# Nanobody swaps at the surface of aspartate 1-decarboxylase

The target is bacterial aspartate 1-decarboxylase, the enzyme that converts aspartate to β-alanine. The binder is a 121-residue nanobody, and both chains are numbered sequentially, not by an antibody scheme.

Target sequence: MKIEMMYSKIHRATVTGADLEYEGSVSIDTALLKKAKMHLNQKIDIVNCNNGARFSTYIIAGKKGEVCLNGAAARLVQKGDKVILITYASVDLKDADKHEPIVLFVDEKNQIAEVKKQEKRATKTKY

Starting nanobody: QVQLQESGGGLVQAGGSLRLSCAASGRTSDIQWMGWFRQAPGTEREFVAAIDLIYGGTYYADSVKGRFTISIDKAKNTVYLQMNSLKPEDTAVYYCAALSQTPRRGPQLYWGQGTQVTVSS

Backbone model:
Amino acid sequence: MKIEMMYSKIHRATVTGADLEYEGSVSIDTALLKKAKMHLNQKIDIVNCNNGARFSTYIIAGKKGEVCLNGAAARLVQKGDKVILITYASVDLKDADKHEPIVLFVDEKNQIAEVKKQEKRATKTKY
Amino acid sequence: QVQLQESGGGLVQAGGSLRLSCAASGRTSDIQWMGWFRQAPGTEREFVAAIDLIYGGTYYADSVKGRFTISIDKAKNTVYLQMNSLKPEDTAVYYCAALSQTPRRGPQLYWGQGTQVTVSS
């Protein structure tokens, strides 16, 4: 039996743009993609910390520091909003307790500040 | 497929109150999020407040926290924005928005036509 578990997360990245003229996607700095083991065309969930919108789209390559929402989802963000970018993996239930997701913390310019495994006892953070 | 109708805008003195309403009709069962944005002349549309219909929770722009309250009457598919302690800088066209999403189609964002709020000094 398989369950969906968080595979990797980029925590509180800063939205750098919103582009209505492209197909629905999110452009993400390729250095972040590499470190978070995220892949082009992979499904990704986005949580906007500023307004609570939650939606899914897919990844395309972005320039250094870029986190840009494209297509109709661009109206759900403003430049400067903080977003959580989340990917999932299908994991066998018997392996669930051993699963360790990748968590990237970034600075205000979306440069990697810290890479770690999610702490199990963090109780202060809300969705 | 979703239609949004705003009402309740108007002219009010600074310090006063208004209540905006947004009635949703059509295929409302897939709406997961409803909110309010506003746009003053010569500016970009900005987020004001939202309510998460799936996970529960309300969200506010910093400029309106403590003064505005969003609520819902689910039986009427109607979202309200109670606006208290209004300031001249709250003057804008207020737009209702709804986010609908299913696994098959991804996010679809619907907008109302807007209602004018004018706060006089």

The site on the target comprises a loop (Cys49 to Asn51), the strand that follows it (Gly52 to Ser56), and a helical patch (Ala72, Ala73, Arg75 and Leu76) with Gln78 just beyond. All structures and outcomes here are computed, with effects on binding inferred from models of the complex rather than measured. Each step is compared with the reference, the best design so far, which is initially the starting nanobody.

## Step 1: Y59F

The binder's Tyr59, in CDR2, rests against the target's Asn51 and Gly52. Replacing it with phenylalanine leaves predicted affinity about the same, and the reference stays. Phe59 touches the same residues, suggesting that the ring makes the contact and the hydroxyl adds little.

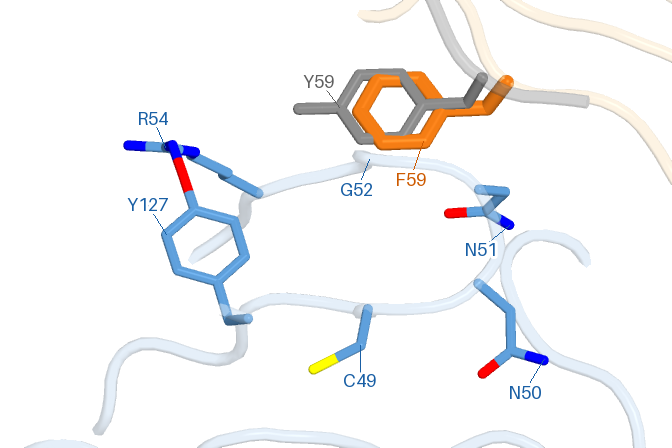
Y59F near target Asn50, Asn51 and Gly52, with the old side chain in gray, the new one in orange and target residues in blue. Here and below, any dashes link polar atoms that lie close in one sampled model; some don't hold up in repeat predictions, and the text doesn't count them.

## Step 2: Y59R

Arginine, long and positively charged, replaces the same tyrosine over target Asn51 and Gly52. Predicted affinity falls sharply, and the swap is dropped. The model no longer places the binder with confidence, so new contacts cannot be read. A flexible chain may be a poor substitute for a flat ring, and the target's nearby Arg54 could disfavor the charge.

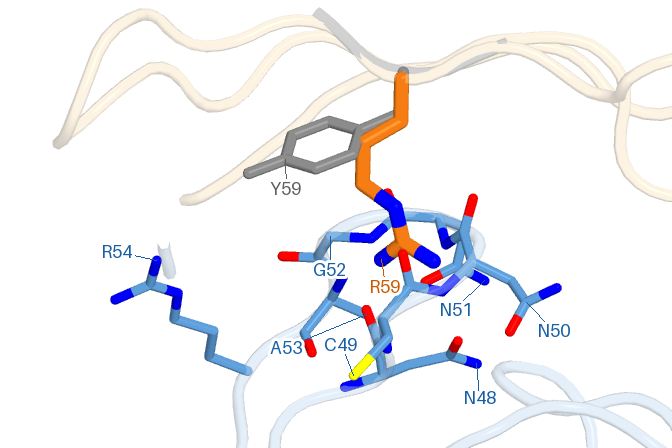
Y59R laid onto the reference pose, near target Asn51, Gly52 and Arg54.

## Step 3: L99A

Leu99, in the binder's CDR3, meets the target's Leu76 and is shortened here to alanine. The variant underperforms badly in silico and is set aside. No reliable binding mode emerges, plausibly because a methyl group cannot maintain the hydrophobic contact between the leucines.

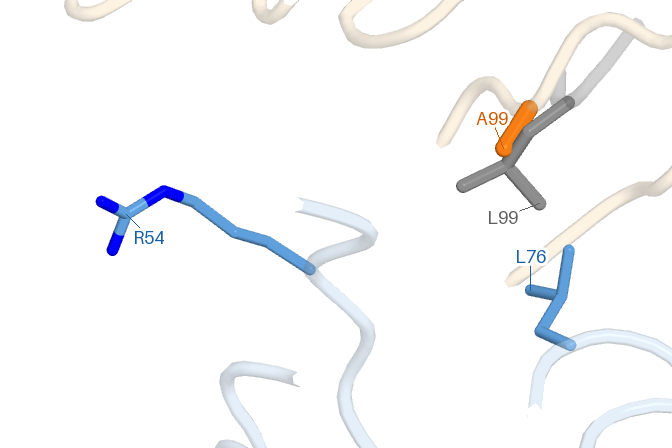
L99A beside target Arg54 and Leu76.

## Step 4: Y59M

Methionine takes the place of the binder's Tyr59, which covers target Asn51 and Gly52. The predicted effect is strongly negative, so tyrosine stays. The binder's position becomes uncertain. Because methionine is uncharged, charge alone is unlikely to explain this position's sensitivity, and loss of the ring is a better candidate.

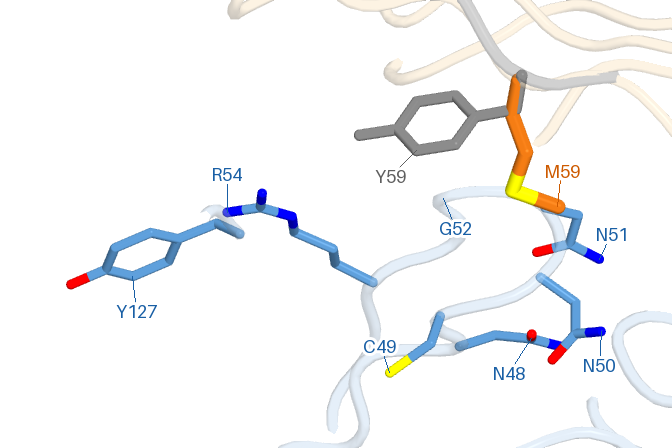
Y59M laid onto the reference pose, near target Asn50, Asn51 and Gly52.

## Step 5: Y59I

This swap puts branched isoleucine where the binder's tyrosine contacts target Asn51 and Gly52. It is predicted to impair binding severely and is not kept. Again the model finds no dependable arrangement. Hydrophobicity seems insufficient: glycine leaves the target's backbone exposed, and a planar ring can lie against it more closely than a branched chain.

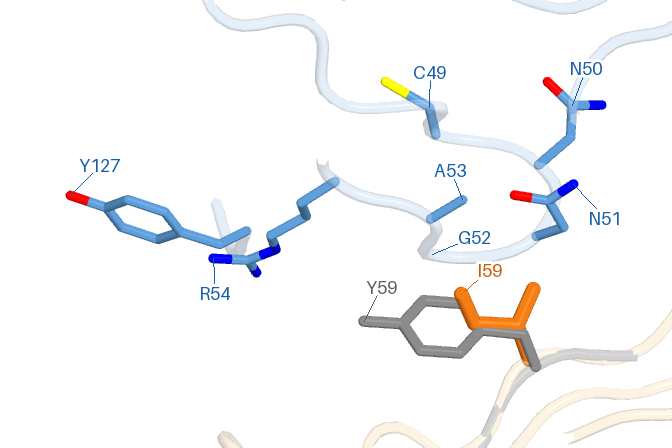
Y59I laid onto the reference pose, near target Asn51, Gly52 and Ala53.

## Step 6: Y59A

Alanine removes the binder's Tyr59 ring from target Asn51 and Gly52, leaving only a methyl group. Predicted affinity falls steeply, and the reference is unchanged. The complex is too uncertain to inspect. Since alanine is unlikely to clash, the result suggests that the ring actively supports the interface.

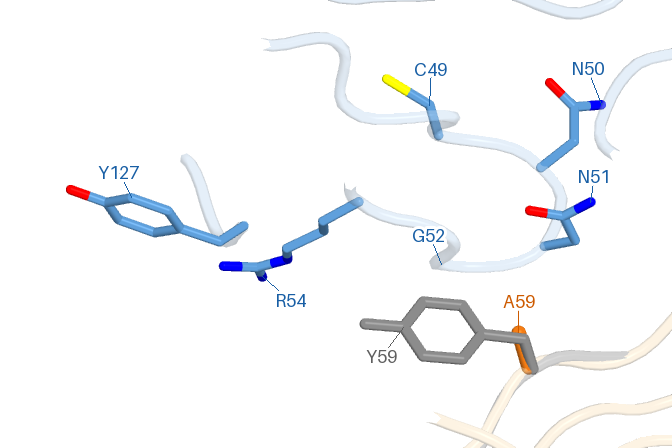
Y59A laid onto the reference pose, near target Asn50, Asn51 and Gly52.

## Step 7: L99R

The binder's Leu99, which contacts target Leu76, becomes arginine. In silico, this variant greatly underperforms the reference and is discarded. It has no well-defined placement on the target. Burying a charge beside Leu76 is probably costly, and together with L99A this points to a need for nonpolar bulk.

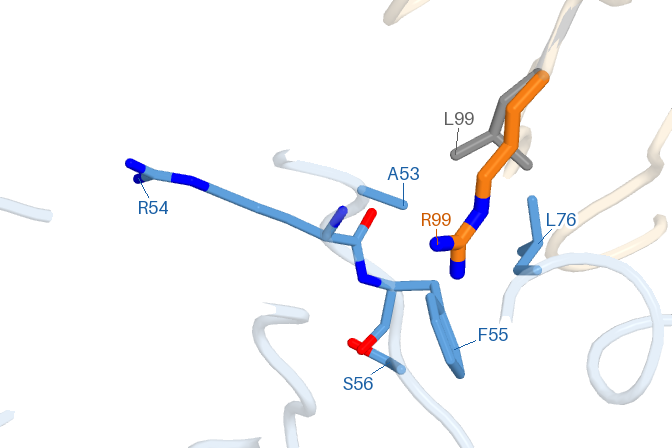
L99R laid onto the reference pose, near target Arg54, Phe55 and Leu76.

## Step 8: W33L

Trp33, in the binder's CDR1, lies against target Asn51 and Ala53 and hydrogen-bonds to the Asn51 backbone. With leucine in its place, the predicted effect is large and negative, so tryptophan is retained. The model cannot settle on a pose. Leucine lacks both the broad indole surface and its NH donor, and either loss could matter.

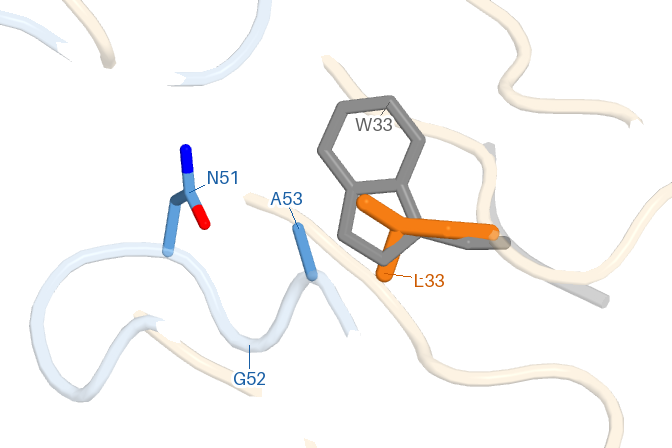
W33L beside target Asn51, Gly52 and Ala53.

## Step 9: W33Q

Glutamine now replaces the binder's Trp33, with its backbone hydrogen bond to target Asn51 and its packing against Asn51 and Ala53. The swap is predicted to weaken binding greatly and is rejected. No trustworthy complex results. Glutamine can donate a hydrogen bond, so a donor without the indole's size and rigidity appears inadequate.

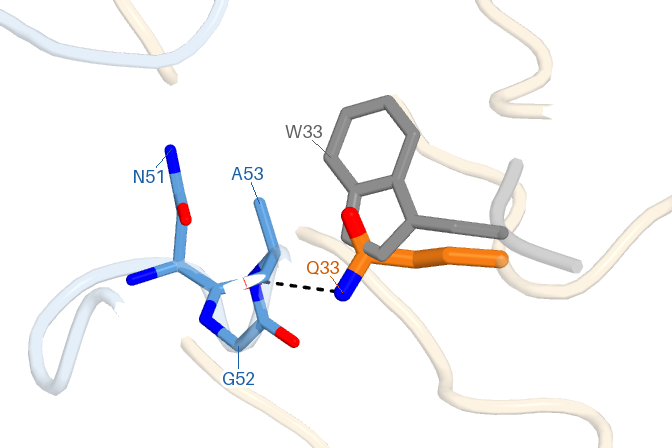
W33Q beside target Asn51, Gly52 and Ala53.

## Step 10: Q32N

The binder's Gln32, in CDR1, only grazes the target's Arg54. Asparagine keeps the amide but is one methylene shorter. Predicted affinity rises, and this variant becomes the reference.

Asn32 remains in marginal contact with Arg54, while the binder's Gln101 gains packing against target Ser56. The contacts at position 32 do not explain the gain, although a small adjustment in how the loops sit is possible.

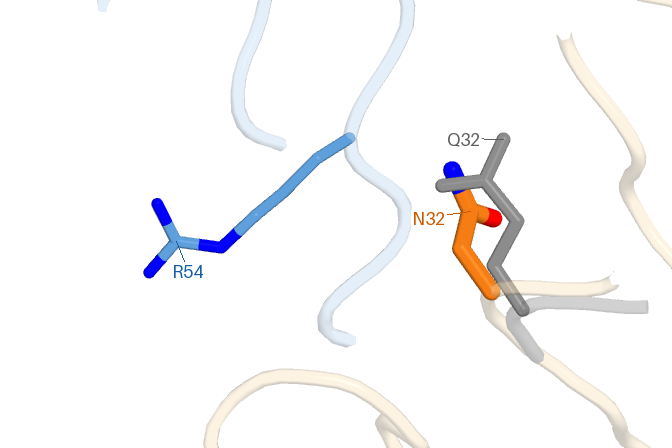
Q32N beside target Arg54.

## Step 11: Y59M

Methionine is tested at binder position 59 again, now alongside Asn32. In this reference, Tyr59 contacts target Asn50, Asn51 and Gly52. The variant underperforms by a wide margin in silico and is not carried forward.

Met59 reaches the same target residues, but the binder's Trp33 loses contact with Gly52, and a backbone hydrogen bond with target Gln78 passes from binder Phe47 to Arg45. These shifts do not clearly account for so large a loss. The ring may fit the loop more closely and help position the rest of the interface.

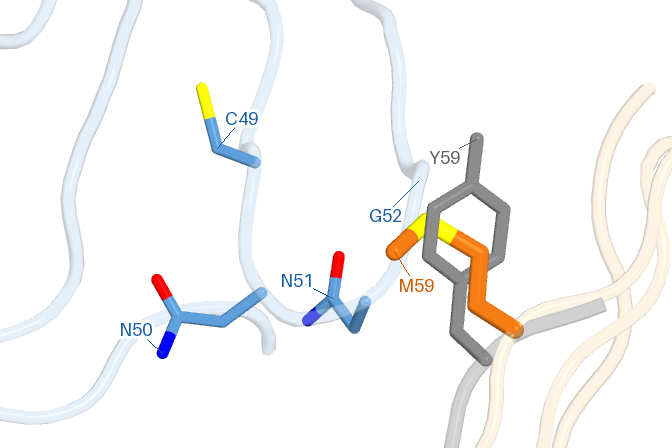
Y59M beside target Cys49, Asn50, Asn51 and Gly52.

## Step 12: Q101V

Gln101, in the binder's CDR3, packs against target Phe55 and Ser56 and forms hydrogen bonds with Ser56, including its backbone. Swapping it for valine is predicted to impair binding, so glutamine stays. Val101 gives up these contacts and merely brushes Arg54. The target strand probably needs a polar partner here, and valine has neither the reach nor the amide.

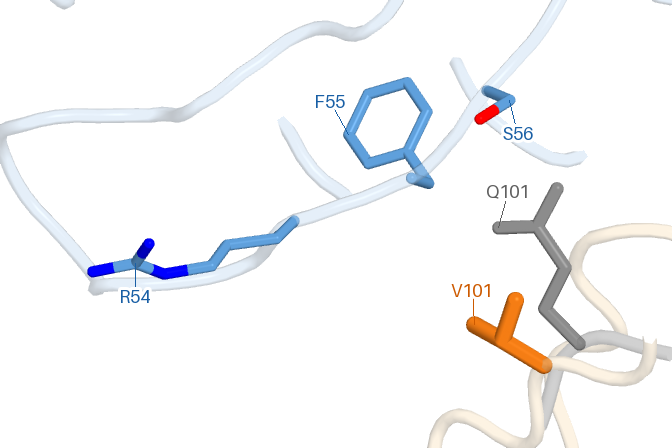
Q101V near target Arg54, Phe55 and Ser56.

## Step 13: L109F

The binder's Leu109, in CDR3, contacts target Leu76 in the current reference and is enlarged to phenylalanine. The variant outperforms in silico and becomes the new reference, carrying Q32N/L109F.

Phe109 keeps the Leu76 contact and extends to target Phe55, Ala72 and Ala73. The binder's framework residues Phe37 and Trp111 also gain contact with Leu76. The ring likely fills a nonpolar space between strand and helix, where the small alanines leave room.

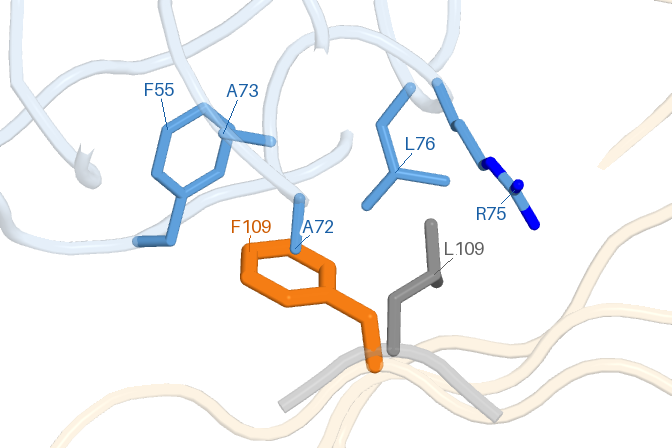
L109F among target Phe55, Ala72, Ala73, Arg75 and Leu76.

## Step 14: W33F

The binder's Trp33 now touches target Asn51, Gly52, Ala53 and Leu76, and still hydrogen-bonds to the Asn51 backbone. Phenylalanine offers a smaller aromatic ring with no donor. Predicted affinity falls heavily, and the swap is not adopted.

Phe33 makes no consistent contact with the target. Binder Arg45 also leaves the vicinity of target Arg75, probably reflecting a displaced binder. Taken with leucine and glutamine, this suggests that the position needs the indole's combination of breadth and hydrogen bonding.

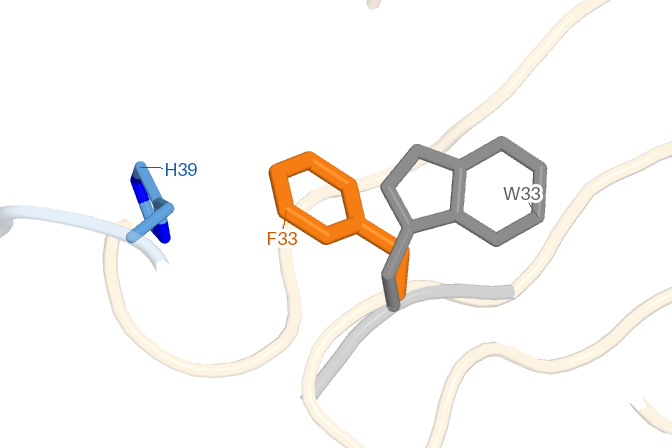
W33F with the old binder laid onto the new pose, near target His39.

## Step 15: A50Q

Ala50, in the binder's CDR2, makes only slight contact with target Asn51 and is replaced by the longer, polar glutamine. The predicted effect is severely negative, and the reference stands. The binder can no longer be positioned reliably. Crowding against the target loop or neighboring binder rings is a plausible cause, since a light contact need not mean spare room.

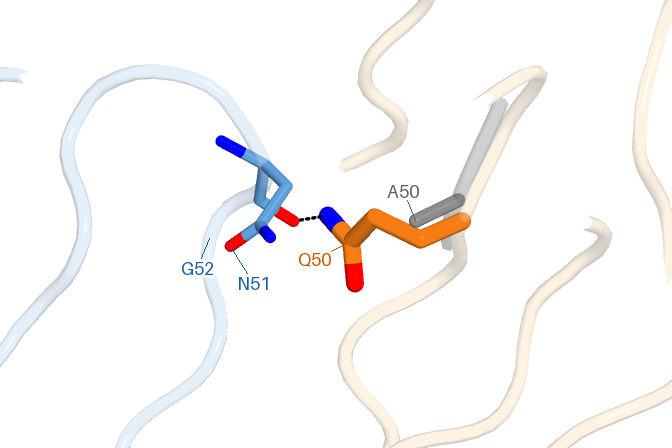
A50Q beside target Asn51 and Gly52.

## The resulting design

The best design overall is Q32N/L109F. It far outperforms the starting nanobody in silico, and its interface is modelled with confidence.

Final sequence: QVQLQESGGGLVQAGGSLRLSCAASGRTSDINWMGWFRQAPGTEREFVAAIDLIYGGTYYADSVKGRFTISIDKAKNTVYLQMNSLKPEDTAVYYCAALSQTPRRGPQFYWGQGTQVTVSS

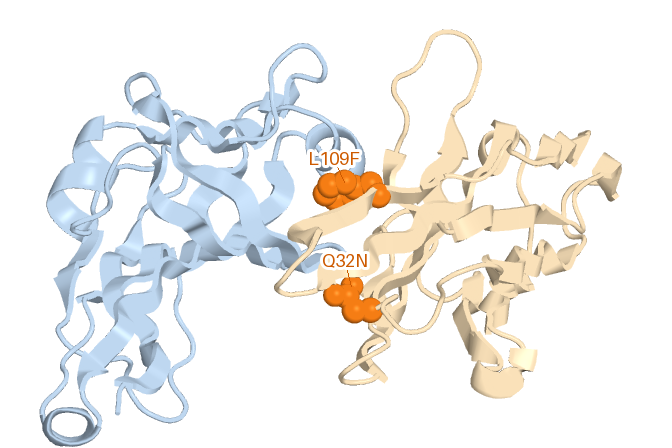
The whole final complex, with the target in pale blue, the binder in pale orange and the side chains changed by Q32N/L109F as orange spheres.

## What this target wants from a binder

Around the target's Asn50 to Ala53, the predictions favor flat aromatic side chains: tryptophan at binder position 33, hydrogen-bonded to the Asn51 backbone, and tyrosine or phenylalanine at 59. At the patch formed by target Phe55, Ala72, Ala73 and Leu76, they favor nonpolar bulk, with leucine at binder position 99 and phenylalanine at 109, supported by Phe37 and Trp111. Target Ser56 is best served by a hydrogen-bonding partner such as Gln101. Asparagine is preferred to glutamine at binder position 32, for reasons that remain unclear.

The predictions argue against nonaromatic residues at binder position 59, smaller replacements for Trp33, and truncation or positive charge at 99. They also disfavor a short nonpolar side chain at 101 and, on the evidence of one swap, added bulk at 50.